Designing an antibody Fv against an ArsR family regulator

Our target is a transcriptional regulator of the ArsR family from Leptospiraceae, and the sequence we use may be just one domain of it. The site combines helical surfaces, short strands and loops, with a mixture of charged, polar and greasy side chains.

Here is the target: MREYERMFKALSDKQRLRILALLSRRPLVVNDIKLMLRLSMPTISQHLSILRDADLVLDNKQGRWVEYSIHPQLMDGKSLPSVIYKELKDFFDGDETLNLDFDFLDTINSRTGQVGS

And here is the starting Fv: VH: EVQLQESGPSLVKPSQTLSLTCSVTGDSVGKNTWSWIRKFPGNKLEYMGYINDYGYTYYHPSLKSRISITRDTSKNQHYLQLSSVTTEDTATYYCANLALAYWGEGTLVTVSA VL: DIVLTQSPATLSVTPGDSVSLSCRASQSVGKNLHWYQQKSHESPRLLIKYATELESGIPSRFSGSGSGTDFTLSINSVETEDFGMYFCQQVRQITPTFGGGTKLEIK

Numbering is sequential along each chain, not by an antibody scheme. Binder residues are marked VH or VL, and all others belong to the target. Every structure and outcome here is a computed prediction, with no laboratory measurement behind it. We compare each variant with the baseline, the best design so far.

We begin with VH Y54T, in CDR-H2. The tyrosine lies against the target's S24, R25 and D93, hydrogen bonds to D93, and forms a backbone-to-backbone bond with S117. The change is expected to reduce affinity sharply. No reliable pose emerges, plausibly because threonine is too short to replace the ring and its distant hydroxyl.

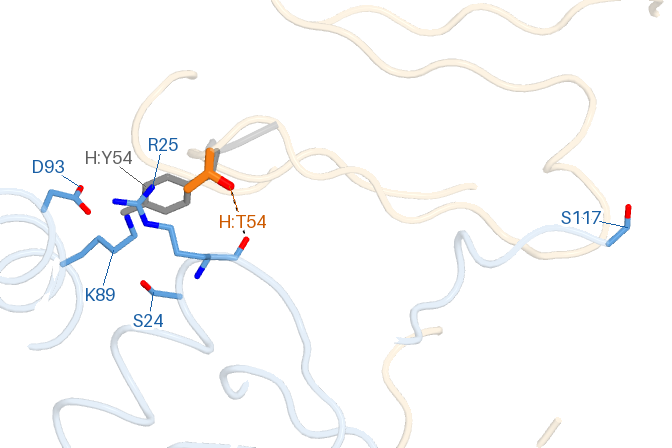
VH Y54T beside target S24, R25, K89, D93 and S117, with the old side chain gray, the new one orange and target residues blue. Throughout, dashed lines are the polar contacts of just the one model drawn; the text goes by what most predictions agree on, which may be fewer bonds.

Nearby, VH N52S shortens an asparagine that hydrogen bonds to the backbone of target R25. This is expected to reduce affinity. Serine only grazes R25, so it probably lacks the reach to make that bond.

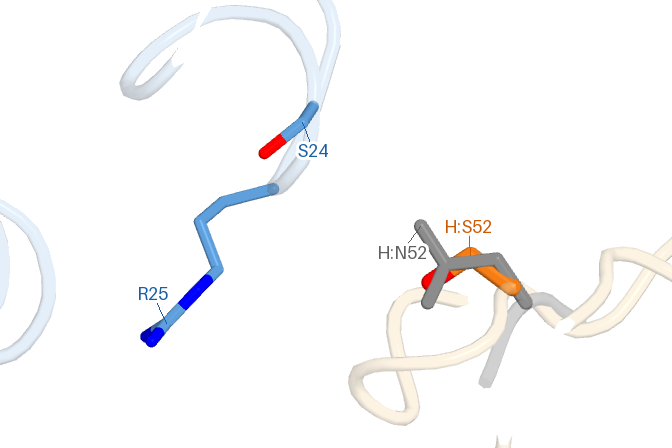
VH N52S with target S24 and R25.

VH Y58F removes the hydroxyl from a tyrosine that has no consistent target contact. Predicted affinity is essentially unchanged. Phenylalanine finds no lasting partner either, and we keep the tyrosine.

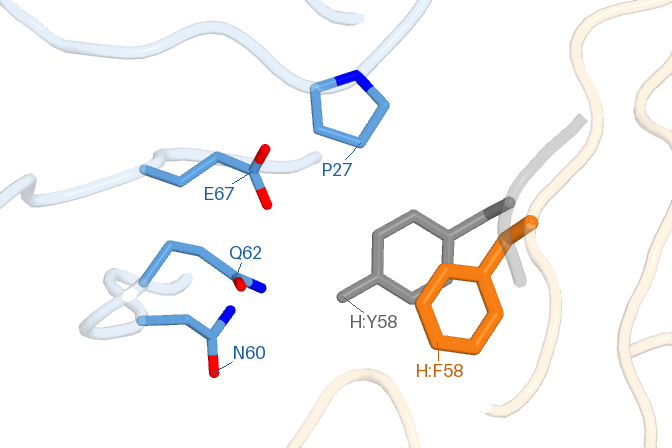
VH Y58F near target P27, N60, Q62 and E67.

Over in CDR-L3, VL R92W replaces an arginine that rests on target L58 and engages D59 through both a salt bridge and a backbone hydrogen bond. We expect a large reduction in affinity. The complex cannot be placed with confidence, and a likely reason is that tryptophan offers no charge to pair with the aspartate.

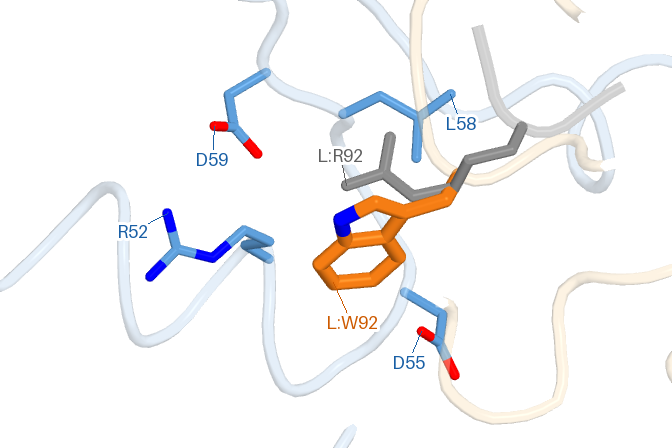
VL R92W with target R52, D55, L58 and D59.

With VH Y54E, we return to the tyrosine lying across target S24, R25 and D93. This change is expected to reduce affinity greatly. Again there is no dependable pose. Glutamate might repel D93, but what it shares with threonine is the missing ring, which suggests that the broad aromatic surface matters.

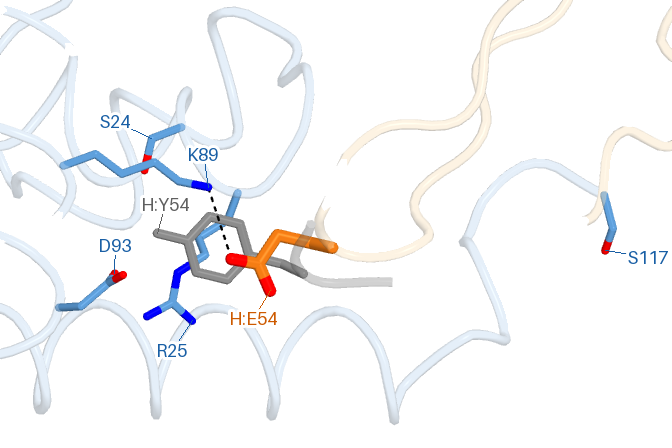
VH Y54E with target S24, R25, K89, D93 and S117.

VL E55W, in CDR-L2, exchanges a glutamate that forms a salt bridge with target K78. Affinity is expected to stay about level. Tryptophan hardly meets K78, while VL N32 gains a hydrogen bond to H71 and VL K49 a salt bridge with D76. Those gains may offset the loss. The baseline keeps its glutamate.

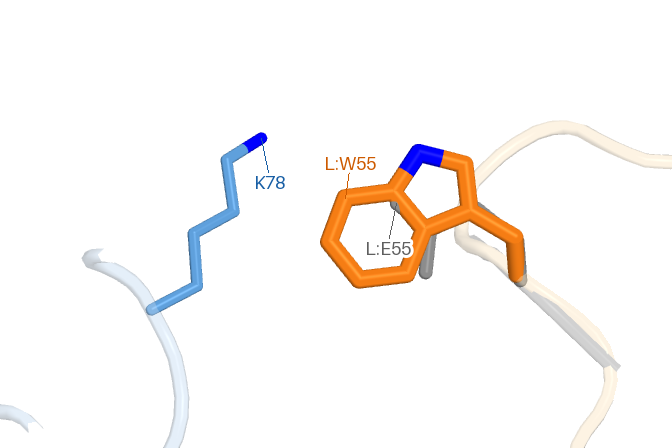
VL E55W near target K78, with the old binder overlaid on the new pose.

VH Y56G removes a ring that sits against target R26, P27 and Q114. The change is expected to enhance affinity, and it becomes our baseline. Glycine only brushes R25 and R26, but the pose shifts. VH N52 adds a hydrogen bond to the S24 backbone, VH Y58 settles on P27, and VH L98 reaches P72. The tyrosine, for all its contacts, may have held the Fv away from a better fit.

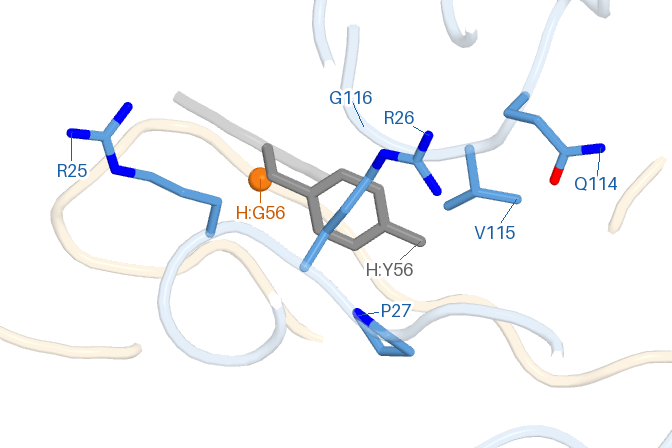
VH Y56G with target R25, R26, P27, Q114, V115 and G116.

In this baseline, VL R92 still pairs with target D59, though it also lies near the positive R52. Making VL R92L is expected to reduce affinity. Leucine scarcely contacts L58 or D59. As with tryptophan, the charge is gone, and the salt bridge seems worth more than any relief from repulsion.

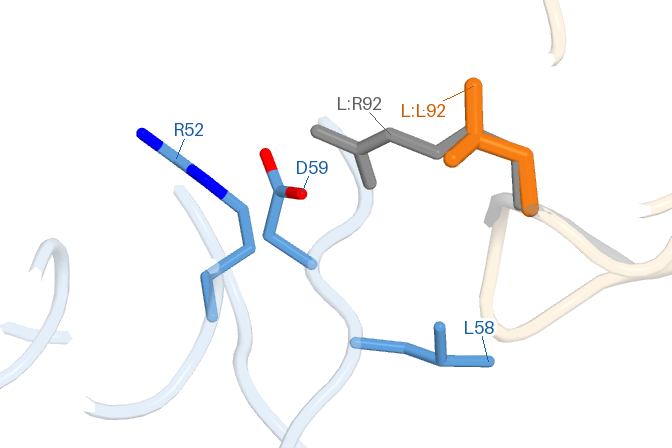
VL R92L with target R52, L58 and D59.

VH N52Q lengthens the asparagine, which now bonds to the backbone of both target S24 and R25. Affinity is expected to fall. Glutamine bonds to the backbone of L23, S24 and R26 and leans on R26, while VH Y58 gains contact with E67 and VH Y54 loses contact with K89. The longer arm may disturb its neighbors, so more hydrogen bonding need not help.

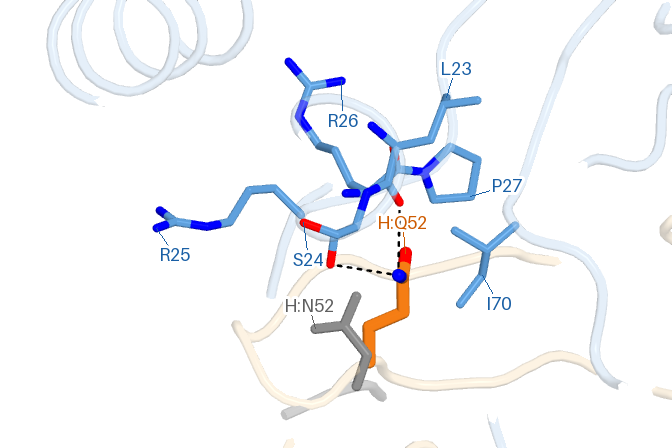
VH N52Q with target L23, S24, R25, R26 and P27.

In CDR-L1, VL N32T alters an asparagine that hydrogen bonds to target H71 in the current baseline. We expect this to reduce affinity. Threonine holds no regular contact, and VL Y50 comes away from Q73. Although polar, threonine probably cannot put its hydroxyl where the amide was.

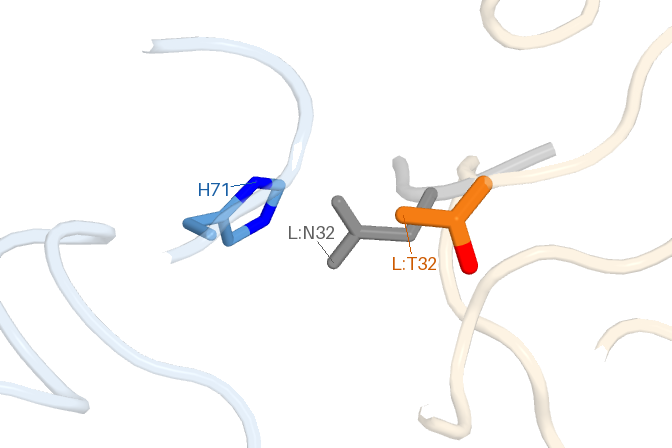
VL N32T with target H71.

VH G56V puts a small branched side chain where glycine just skims target R25 and R26. It is expected to reduce affinity. Valine presses on R26 and VH Y58 gains a hydrogen bond to E67, but VH N52 loses its bond to S24. Even modest bulk seems to hinder the loop's approach.

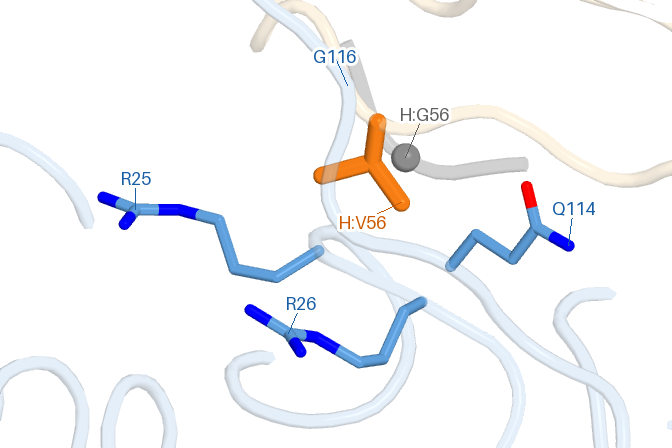
VH G56V with target R25, R26, Q114 and G116.

VL N32I swaps the hydrogen-bonding partner of target H71 for a hydrocarbon side chain. A steep reduction in affinity is expected. With no trustworthy pose to inspect, we can only infer that losing the amide hurts, as it does with threonine, and that a fully nonpolar group suits this spot even less.

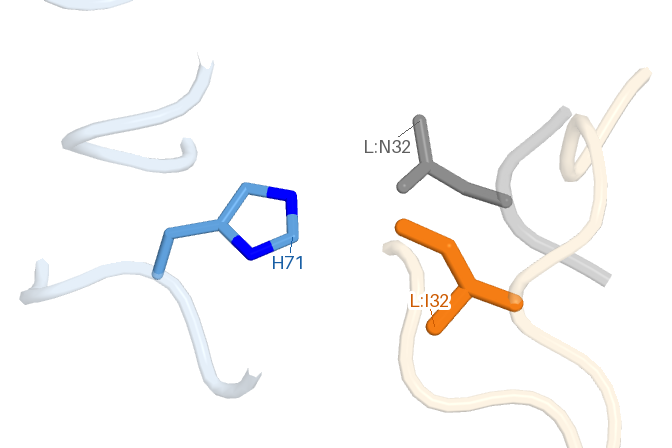
VL N32I with target H71.

VH Y58G strips away the ring that now rests on target P27. This is expected to reduce affinity substantially, and it yields no convincing pose. Aromatic rings stack well on proline, and glycine offers no substitute. The phenylalanine variant keeps a ring, though that comparison uses the earlier baseline, where this contact is absent.

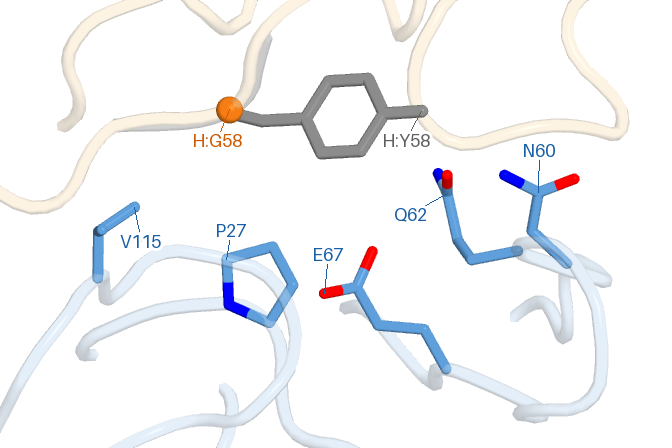
VH Y58G with target P27, N60, Q62, E67 and V115.

VH G56H places an imidazole at the glycine that lightly touches target R25 and R26. Here affinity is expected to drop a long way. Histidine contacts R25, R26 and V115, but the pose moves, and three interactions disappear: VH N52 with S24, VH Y58 with P27, and VH L98 with P72. These are the very ones that arrive with glycine, which supports the idea that this position needs room.

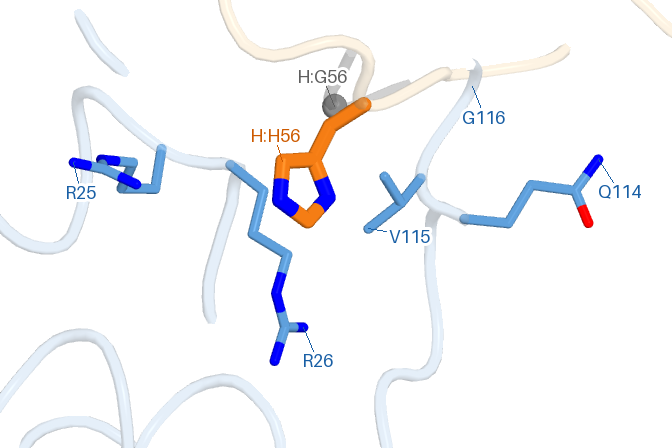
VH G56H with target R25, R26, Q114, V115 and G116.

In CDR-H3, VH L100Q replaces a leucine with no persistent target contact. This is expected to enhance affinity, and we carry it into the baseline. Glutamine lies against D76, and VH A99 meets M75, while VH L98 leaves P72 and M75. A polar amide is plausibly a better neighbor for aspartate, although no hydrogen bond appears and the traded contacts do not fully explain the gain.

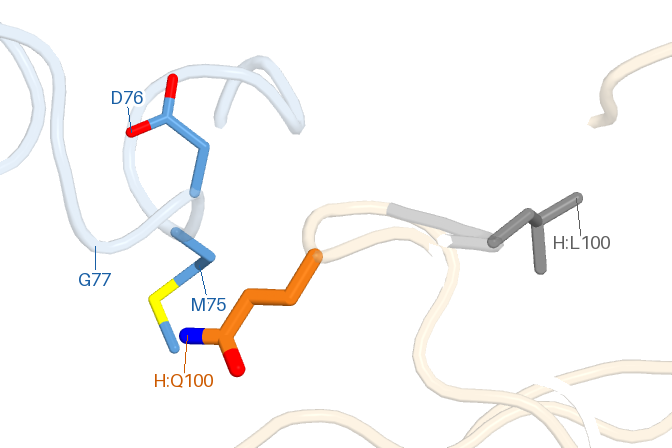
VH L100Q with target M75, D76 and G77, with the old binder overlaid on the new pose.

VH N52L substitutes a similarly shaped, nonpolar side chain for the amide bonded to the target backbone at S24 and R25. The change is expected to reduce affinity severely. Leucine rests on R26 without either bond. VH Y58 bonds to E67 and VH L98 regains P72 and M75, but VH A99 and VH Q100 lose their contacts. Taken with serine and glutamine, this suggests a need for both an amide and the length of asparagine.

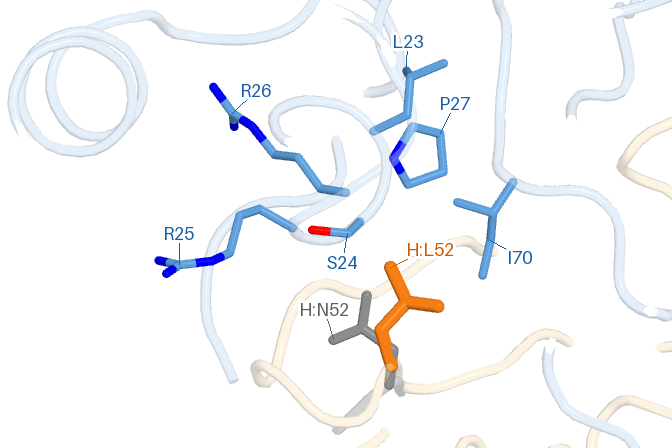
VH N52L with target L23, S24, R25, R26 and P27.

The best design overall carries VH Y56G and VH L100Q. Its modelled interface is confident, and it is expected to have much higher affinity than the start.

Its sequence is: VH: EVQLQESGPSLVKPSQTLSLTCSVTGDSVGKNTWSWIRKFPGNKLEYMGYINDYGGTYYHPSLKSRISITRDTSKNQHYLQLSSVTTEDTATYYCANLAQAYWGEGTLVTVSA VL: DIVLTQSPATLSVTPGDSVSLSCRASQSVGKNLHWYQQKSHESPRLLIKYATELESGIPSRFSGSGSGTDFTLSINSVETEDFGMYFCQQVRQITPTFGGGTKLEIK

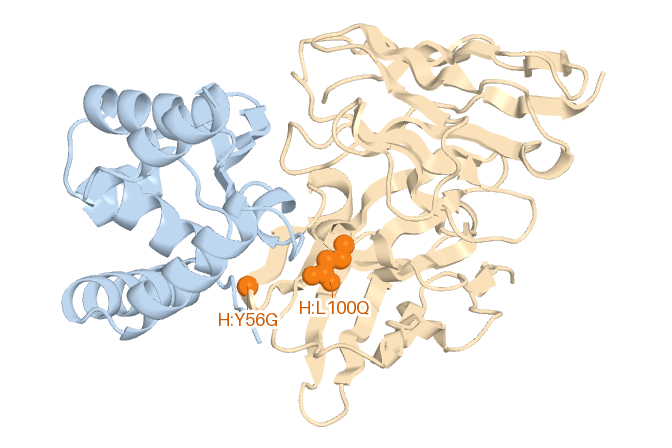
The whole final complex, with the target pale blue, the binder pale orange and side chains that differ from the start as orange spheres.

So what does this target want? In CDR-H2, the predictions favor asparagine at VH 52 for the target's S24 and R25 backbone, tyrosine at VH 54 across S24, R25, K89 and D93, and a ring at VH 58 over P27. Among them, glycine at VH 56 seems to let those neighbors settle. In CDR-H3, they favor glutamine over leucine at VH 100, beside D76.

On the light chain, they favor a positive arginine at VL 92 for D59 and an asparagine amide at VL 32 for H71. The model also pairs VH D53 with K89, VL Y50 with Q73, and VL I94 with the strands around N60 and E67, though no variant tests those positions.

The predictions argue against bulk at VH 56, stripping the rings from VH 54 or VH 58, neutralizing VL 92, and making either of those asparagines greasy or a different length. They favor side chains that let the whole interface fit, even when an individual residue touches less.